Researcher: The site on this bacterial ArsR-family transcriptional regulator is a largely helical, oily surface with charged residues alongside. How does a minibinder cover the grease while accommodating the charges?

The target: MNCCKETEALERLLSPEFFKALTDPNRIAIVCVLSKSQMPLTVTQIAENLPVDISVVSRHLAILRDAGILLARKKGKEVRYSINTGELIRFLRALADAFEACCPRQWPLNLPEERFDNSSKNSEDDDER

The 83-residue starting binder: MRRLMRKIAKVLYKIIDVLEAIKANRNKAASKGKGGDDDDDDADVEVDVDDEIAETTRNIAAMLKRLLKRLAKLLEKFLKMLS

The two are predicted to dock like this:
Amino acid sequence: MNCCKETEALERLLSPEFFKALTDPNRIAIVCVLSKSQMPLTVTQIAENLPVDISVVSRHLAILRDAGILLARKKGKEVRYSINTGELIRFLRALADAFEACCPRQWPLNLPEERFDNSSKNSEDDDER
Amino acid sequence: MRRLMRKIAKVLYKIIDVLEAIKANRNKAASKGKGGDDDDDDADVEVDVDDEIAETTRNIAAMLKRLLKRLAKLLEKFLKMLS
């Protein structure tokens, strides 16, 4: 039995915008800069932490905002960005549940079995190598 | 395909844990600097909390970066297998 029904859910959840947002290391670096900050940051403040032009940072921020990863709020004269942690957590949990529901570890036996966790440990399909 | 999907789910849950930690650290920093202004004293204790938060946030940020890079790699493999 395959995961056809859950694969359709995955396709809807795994939007091109979300995948596209994560394919650029500068966008990942922007998310990490914001994760270190205790406060929302302006484009200029974010750009100070990266080796790219402010115009490039601004475009990356728009992509991340449109993907739902960042929040943009105007405060005074400037737009400030922060990680949309609440929405992002909710979205990622739905996505993770969909991936797990498609191919559950314990589905066929419906038993708490440690051995199948060990079999994944014995696998040689490590992506990094 | 099943192993790849399990790897993706594991990475997603780990990222969720990191995001929860980021959210918790920002709440601590907010209450230190702004939130509890009635009962908060900006003395030496606040300096020690700032150092702990800064170290924790650097560690959390490094983990987030690694996990996001791994997620992107795994999702690329997944989407290629679907096409």
């Amino acid at each position: 039995m395959n995961c056809c029904k859950e694969t359709e859910a995955l396709e809807r959840l795994l939007s091109p915008e979300f995948f596209k947002a994560l394919t650029d290391p500068n966008r990942i670096a922007i998310v990490c800069v914001l994760s270190k900050s205790q406060m929302p940051l302006t484009v200029t403040q974010i750009a100070e932490n990266l080796p790219v032009d402010i115009s490039v940072v601004s475009r990356h921020l728009a992509i991340l905002r449109d993907a739902g990863i960042l929040l943009a709020r105007k405060k005074g004269k400037e737009v400030r960005y922060s990680i949309n942690t609440g929405e992002l957590i909710r979205f990622l949990r739905a996505l993770a549940d969909a991936f797990e529901a498609c191919c559950p570890r314990q589905w066929p036996l419906n038993l708490p079995e440690e051995r199948f966790d060990n079999s994944s440990k014995n696998s040689e399909d490590d992506d990094e190598r | 395909m099943r192993r790849l999907m399990r790897k993706i789910a594991k990475v997603l849950y780990k990222i969720i844990d990191v995001l929860e930690a980021i959210k918790a650290n920002r709440n601590k920093a907010a209450s230190k600097g702004k939130g509890g202004d009635d009962d908060d004293d900006d003395a030496d204790v606040e300096v020690d909390v700032d150092d702990e938060i800064a170290e924790t946030t650097r560690n959390i940020a490094a983990m987030l970066k690694r996990l996001l890079k791994r997620l992107a790699k795994l999702l690329e493999k997944f989407l290629k297998m679907l096409s």

Modeller: It lays two helices across the site. Every structure I describe, and every gain, loss or tie, is computed rather than measured. Substitutions are always in the binder, and each variant is compared with the template, the best design so far.

Researcher: Would a variant with Y13R and I16A, both in helix 1, outcompete the starting design?

Modeller: Plausibly it would, and it becomes the template. Y13 hydrogen-bonds to the target's D97 and E100, whereas R13 forms salt bridges with them, still touching A96. The smaller A16 gives up target L92 but keeps R93, which gains a salt bridge from binder D17. Better charge pairing may explain the gain, though neither substitution is tested alone.

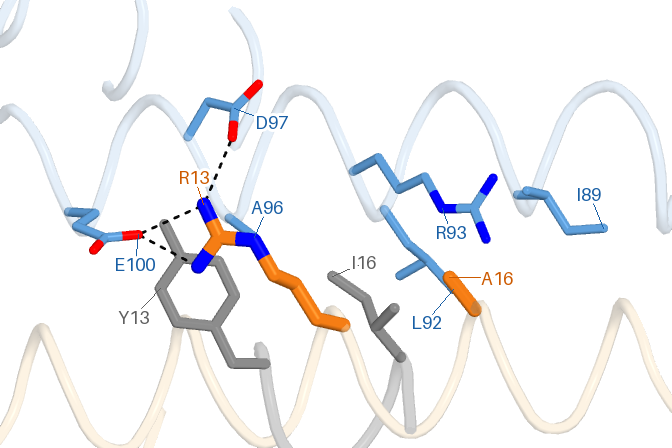
Y13R and I16A near target R93, D97 and E100, with old side chains gray, new ones orange and target residues blue. The close-ups each come from a single predicted structure, whose polar contacts are dashed; the text counts only contacts that most of the models share.

Researcher: Does the I8W, M81E variant lose affinity?

Modeller: Yes, a large loss is predicted. W8 meets the target's F99 as I8 does, and position 81 has no lasting contact either way. Yet in helix 2, L71 and A72 come off target L22, and L71 also leaves F18. The bulky indole may disturb how the helices sit.

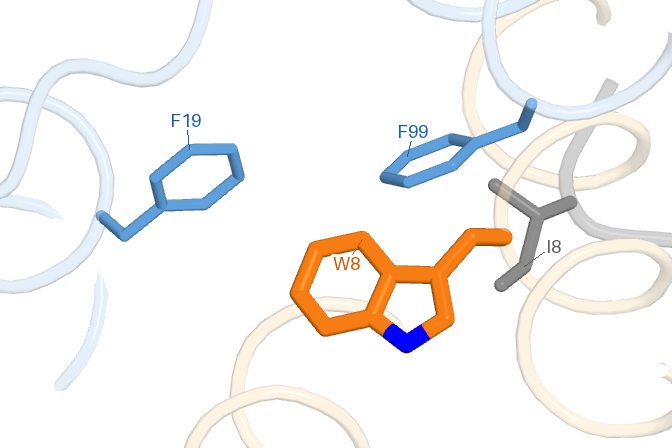
I8W with target F19 and F99.

Researcher: Could L12Y with L19I give a tighter hold?

Modeller: No, the modelled hold is far looser. L12 nestles against the target's L95, A96 and F99, and Y12 adds L13, F18 and L92. I19 keeps target L88 and I89 and adds T85. But binder M5 and K69 lose their contacts. Touching more need not mean fitting better, and this oily patch may suit a hydroxyl-bearing ring poorly.

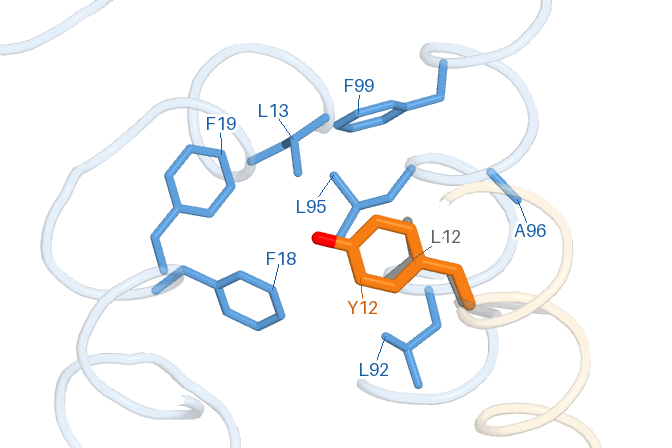
L12Y among target F18, L92, L95, A96 and F99.

Researcher: Should L12I with K80R be considered a downgrade?

Modeller: No, it is predicted to be a lateral move, so the template stays. I12 keeps leucine's partners and adds target L92, while position 80 stays off the interface. Contacts elsewhere come and go. Isoleucine conserves size and oiliness, which probably explains the tolerance.

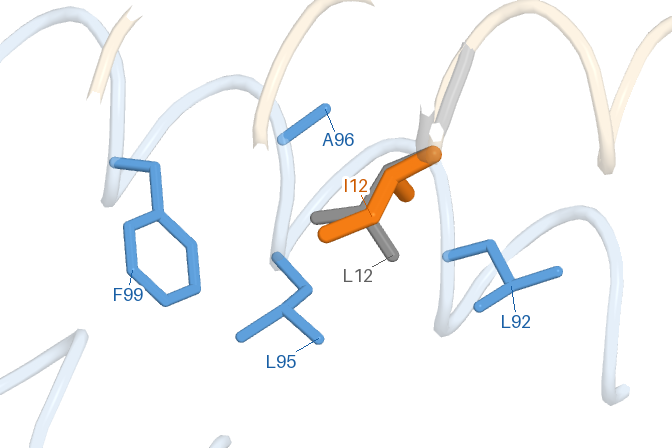
L12I near target L92, L95, A96 and F99, with the old binder laid onto the new pose.

Researcher: I'm planning to introduce A16V and L79F. What happens to binding?

Modeller: Predicted binding stays put, and so does the template. V16 regains the target's L92, and F79, in helix 2, adds target L14 to leucine's contact with F19. However, binder D17 loses its salt bridge to target R93, so the gains and losses may cancel.

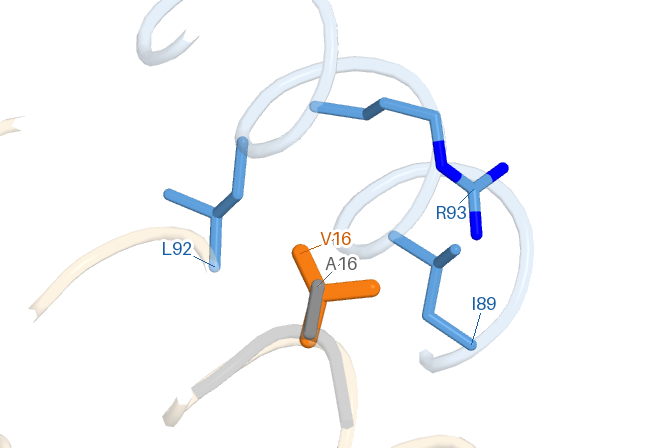
A16V near target I89, L92 and R93, with the old binder laid onto the new pose.

Researcher: Should I expect A9S with S83A to boost binding?

Modeller: No, expect a decline. A9 rests against the target's A96, and S9 keeps that contact while hydrogen-bonding to its backbone. The terminal residue 83 has no stable partner in either form. The new bond may not repay the cost of stripping water from a hydroxyl.

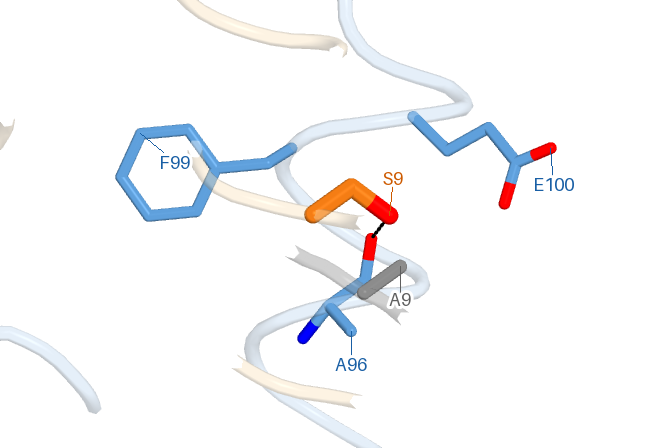
A9S beside target A96, F99 and E100.

Researcher: Would the A9K, L82R variant outcompete the template?

Modeller: No, plausibly it would lose. K9 touches target E100 as well as A96, without a salt bridge. R82 forms one with target E11, where leucine has no regular partner. These additions don't explain the decline, though both variants at position 9 hint that it prefers a small nonpolar group.

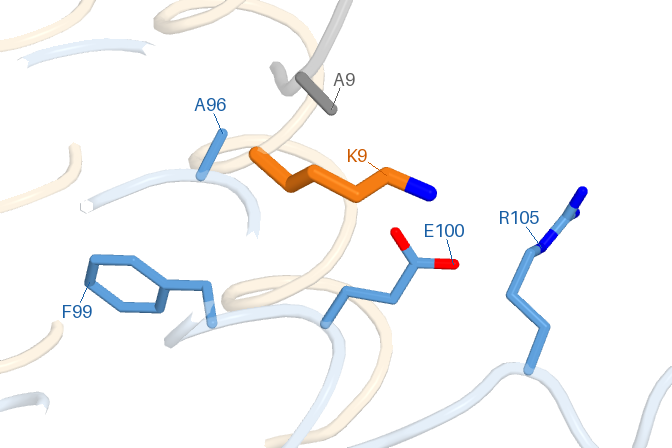
A9K near target A96, F99, E100 and R105.

Researcher: Does the L64Y, L68V variant lose affinity?

Modeller: Yes, the predicted loss is large, and the binder cannot be placed reliably, so its new contacts are unknown. In the template's helix 2, L64 grazes the target's V31 and S35, while L68 lies against I28 and V31. Shortening one leucine and enlarging the other may spoil that fit.

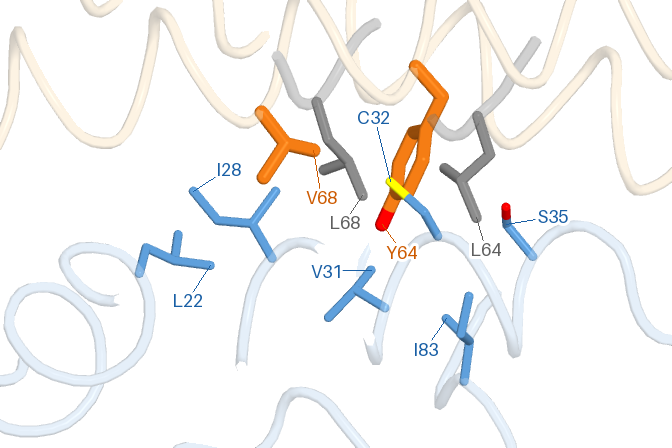
L68V and L64Y near target L22, I28, V31 and S35.

Researcher: Could A72V with L82A tighten the hold?

Modeller: Yes, a tighter hold is predicted, and this becomes the template. A72 touches only the target's L22, while V72 also reaches T23. Binder L68 gains target L22 as L71 leaves it, and K69 eases off target I28. A82 just brushes target L109. Valine may fill spare room, but the credit belongs to the pair.

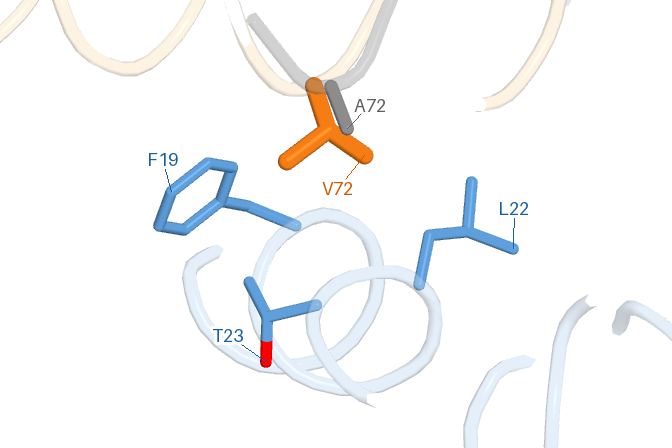
A72V with target F19, L22 and T23.

Researcher: Is R26K with M81R a downgrade?

Modeller: Yes, a predicted downgrade. R26, in helix 1, leans on the target's Q38, whereas K26 hydrogen-bonds to the backbone of S37, and the binder shifts position. R81 finds no lasting partner. Lysine keeps the charge but lacks arginine's broad, flat tip, which might matter against this loop.

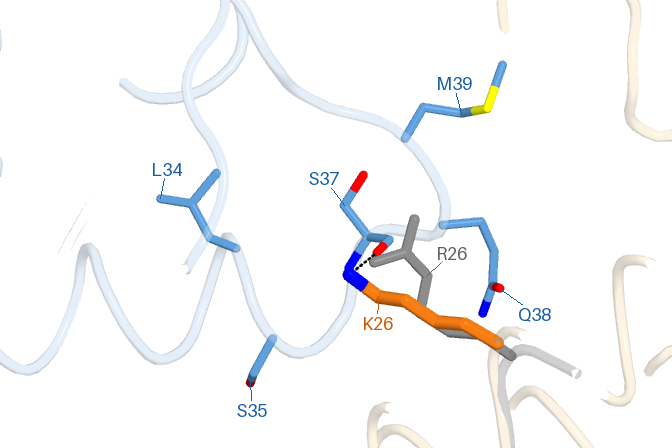
R26K near target S35, S37 and Q38.

Researcher: Suppose I introduce K10R and M81R. What happens to binding?

Modeller: It decreases in the prediction. Neither position engages the target consistently, before or after. Still, binder L68, L71 and L75 lose target L22, F18 and F99, respectively, suggesting an indirect effect on helix 2.

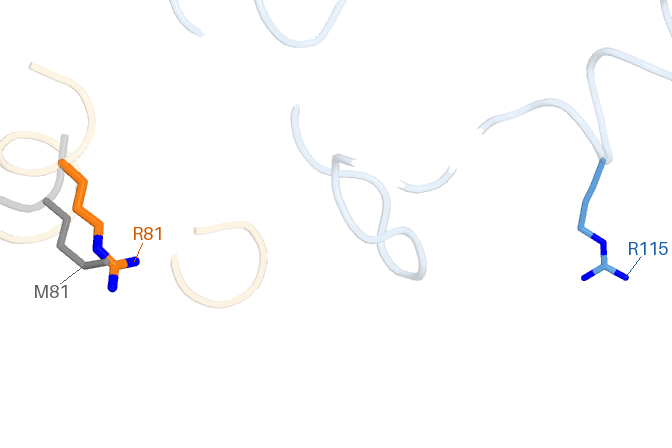
M81R with target R115.

Researcher: Should I expect a boost from K65M with M81R?

Modeller: No, expect a steep decline. M65 touches the target's C32 just as K65 does, R81 again has no partner, and binder L75 loses target F99. Removing lysine's charge brings no new contact, but the contacts don't explain so large a drop.

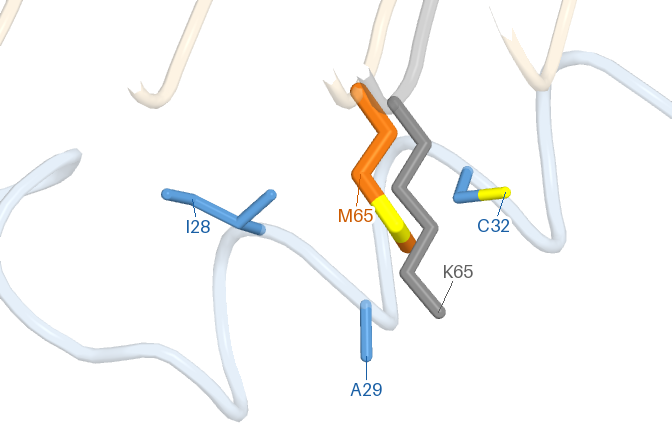
K65M near target I28, A29 and C32.

Researcher: Would the R2I, I15E variant outcompete the template?

Modeller: No, plausibly it would lose badly, and its predicted placement is too uncertain to read contacts from. In the template, R2 only skims the target's C103, while I15 sits against L92. Putting a carboxylate against that leucine is the likelier problem, since burying an unpaired charge is costly.

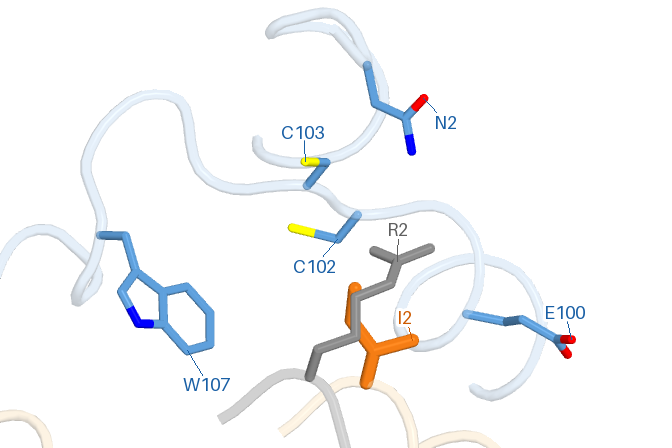
R2I near target C102, C103 and W107, with the variant laid onto the earlier design's pose.

Researcher: Does the M81R, S83Q variant lose affinity?

Modeller: Yes, predicted affinity falls. Neither position holds a target contact before or after, so the interface offers no explanation. Every variant putting a charge at 81 fares worse, hinting that methionine supports the binder's own structure, although each also carries another substitution.

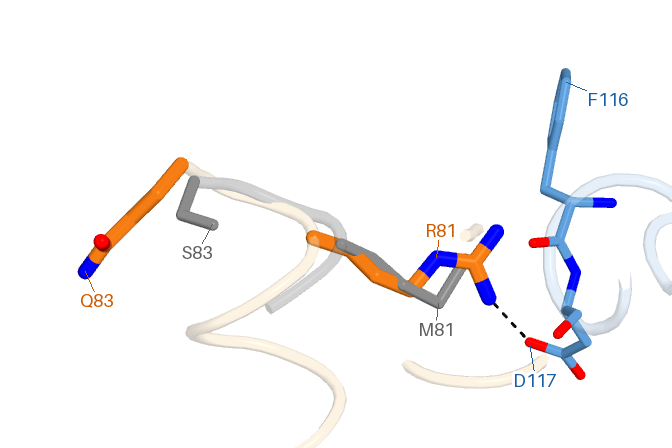
M81R and S83Q with target F116 and D117, the old binder laid onto the new pose.

Researcher: Could I8R with R13Y give a tighter hold?

Modeller: No, a far looser one is predicted. R8 still touches the target's F99 but brings a charge to an oily contact. Restoring Y13 trades the salt bridges with target D97 and E100 for a hydrogen bond to D97 and some packing. The binder shifts, and its L68 and L71 lose target L22 and F18. Either substitution could contribute.

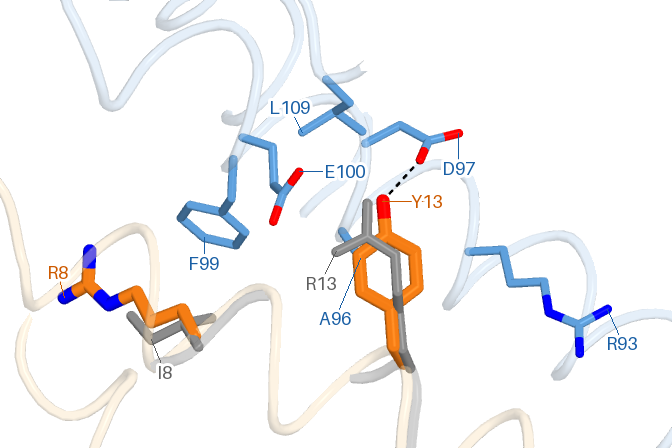
R13Y and I8R near target D97, F99 and E100, with the old binder laid onto the new pose.

Researcher: Should E76V with A82W count as a downgrade?

Modeller: Yes, the prediction makes it one. V76 keeps glutamate's contact with the target's F19, and W82 reaches target T7, where alanine only brushes L109. The contacts leave the cause open, though valine favors helices less than glutamate does, and a largely exposed tryptophan may offer little.

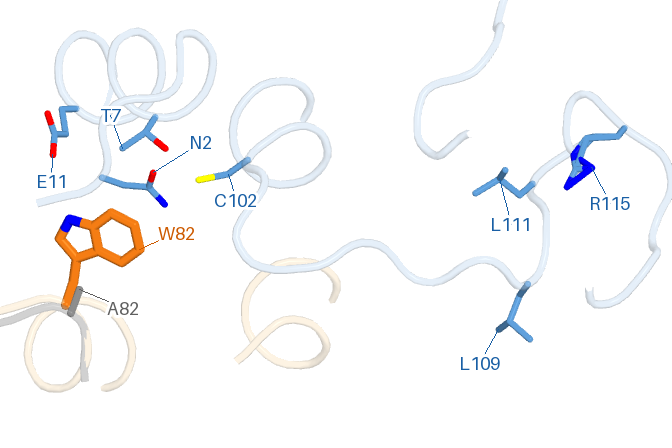
A82W near target T7, E11 and L109.

Researcher: What happens to binding if I introduce A16P and K69L?

Modeller: Predicted binding drops sharply. P16 adds the target's I89 and L92 to R93, and L69 settles against target I28, which lysine hardly reaches. But the binder shifts, and its A9, L68 and L71 lose contacts. Proline lacks the backbone hydrogen a helix needs, so it probably distorts helix 1.

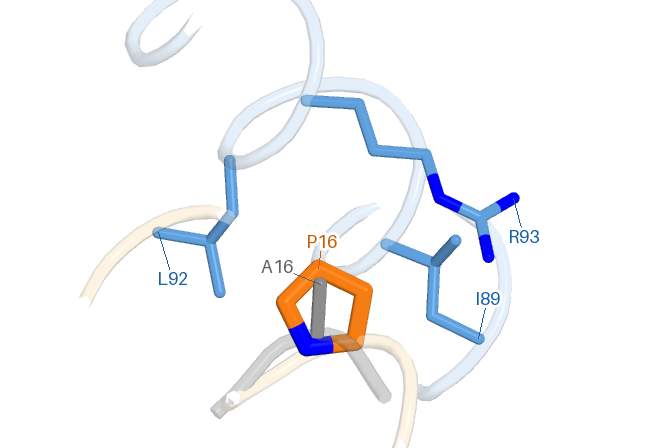
A16P beside target I89, L92 and R93.

Researcher: Which design comes out best overall?

Modeller: The one carrying Y13R, I16A, A72V and L82A. It is predicted to bind far better than the start, with a confidently modelled interface.

Its sequence: MRRLMRKIAKVLRKIADVLEAIKANRNKAASKGKGGDDDDDDADVEVDVDDEIAETTRNIAAMLKRLLKRLVKLLEKFLKMAS

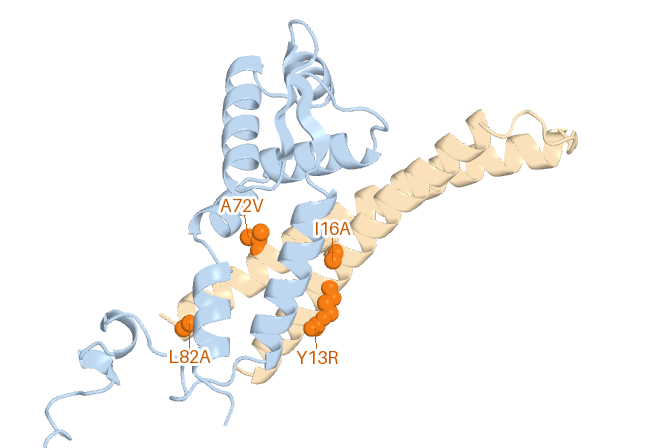
The final complex, with the target pale blue, the binder pale orange and side chains that differ from the start as orange spheres.

Researcher: So what does this target want from a binder?

Modeller: The predictions favor a nonpolar face with charge pairs along its edge. On helix 1, binder I8, L12, I15 and L19 cover the target's surface from L88 to F99, and isoleucine is tolerated at 12. On helix 2, binder L68, L71, V72, L75, F78 and L79 cover target L14, F18, F19, L22 and their neighbours.

At the edge, they favor arginine at binder 13 for target D97 and E100, and acids at binder 17 and 20 for target R93. Alanine suits binder positions 9, 16 and 82, with valine also tolerated at 16.

Since the substitutions come in pairs, individual blame is an inference. Even so, the predictions argue against large aromatics at binder 8 and 12, charges at 8, 15 and 81, a shorter side chain at 68, and proline within a helix. They favor side chains that fit while leaving both helices seated over those that merely touch more of the target.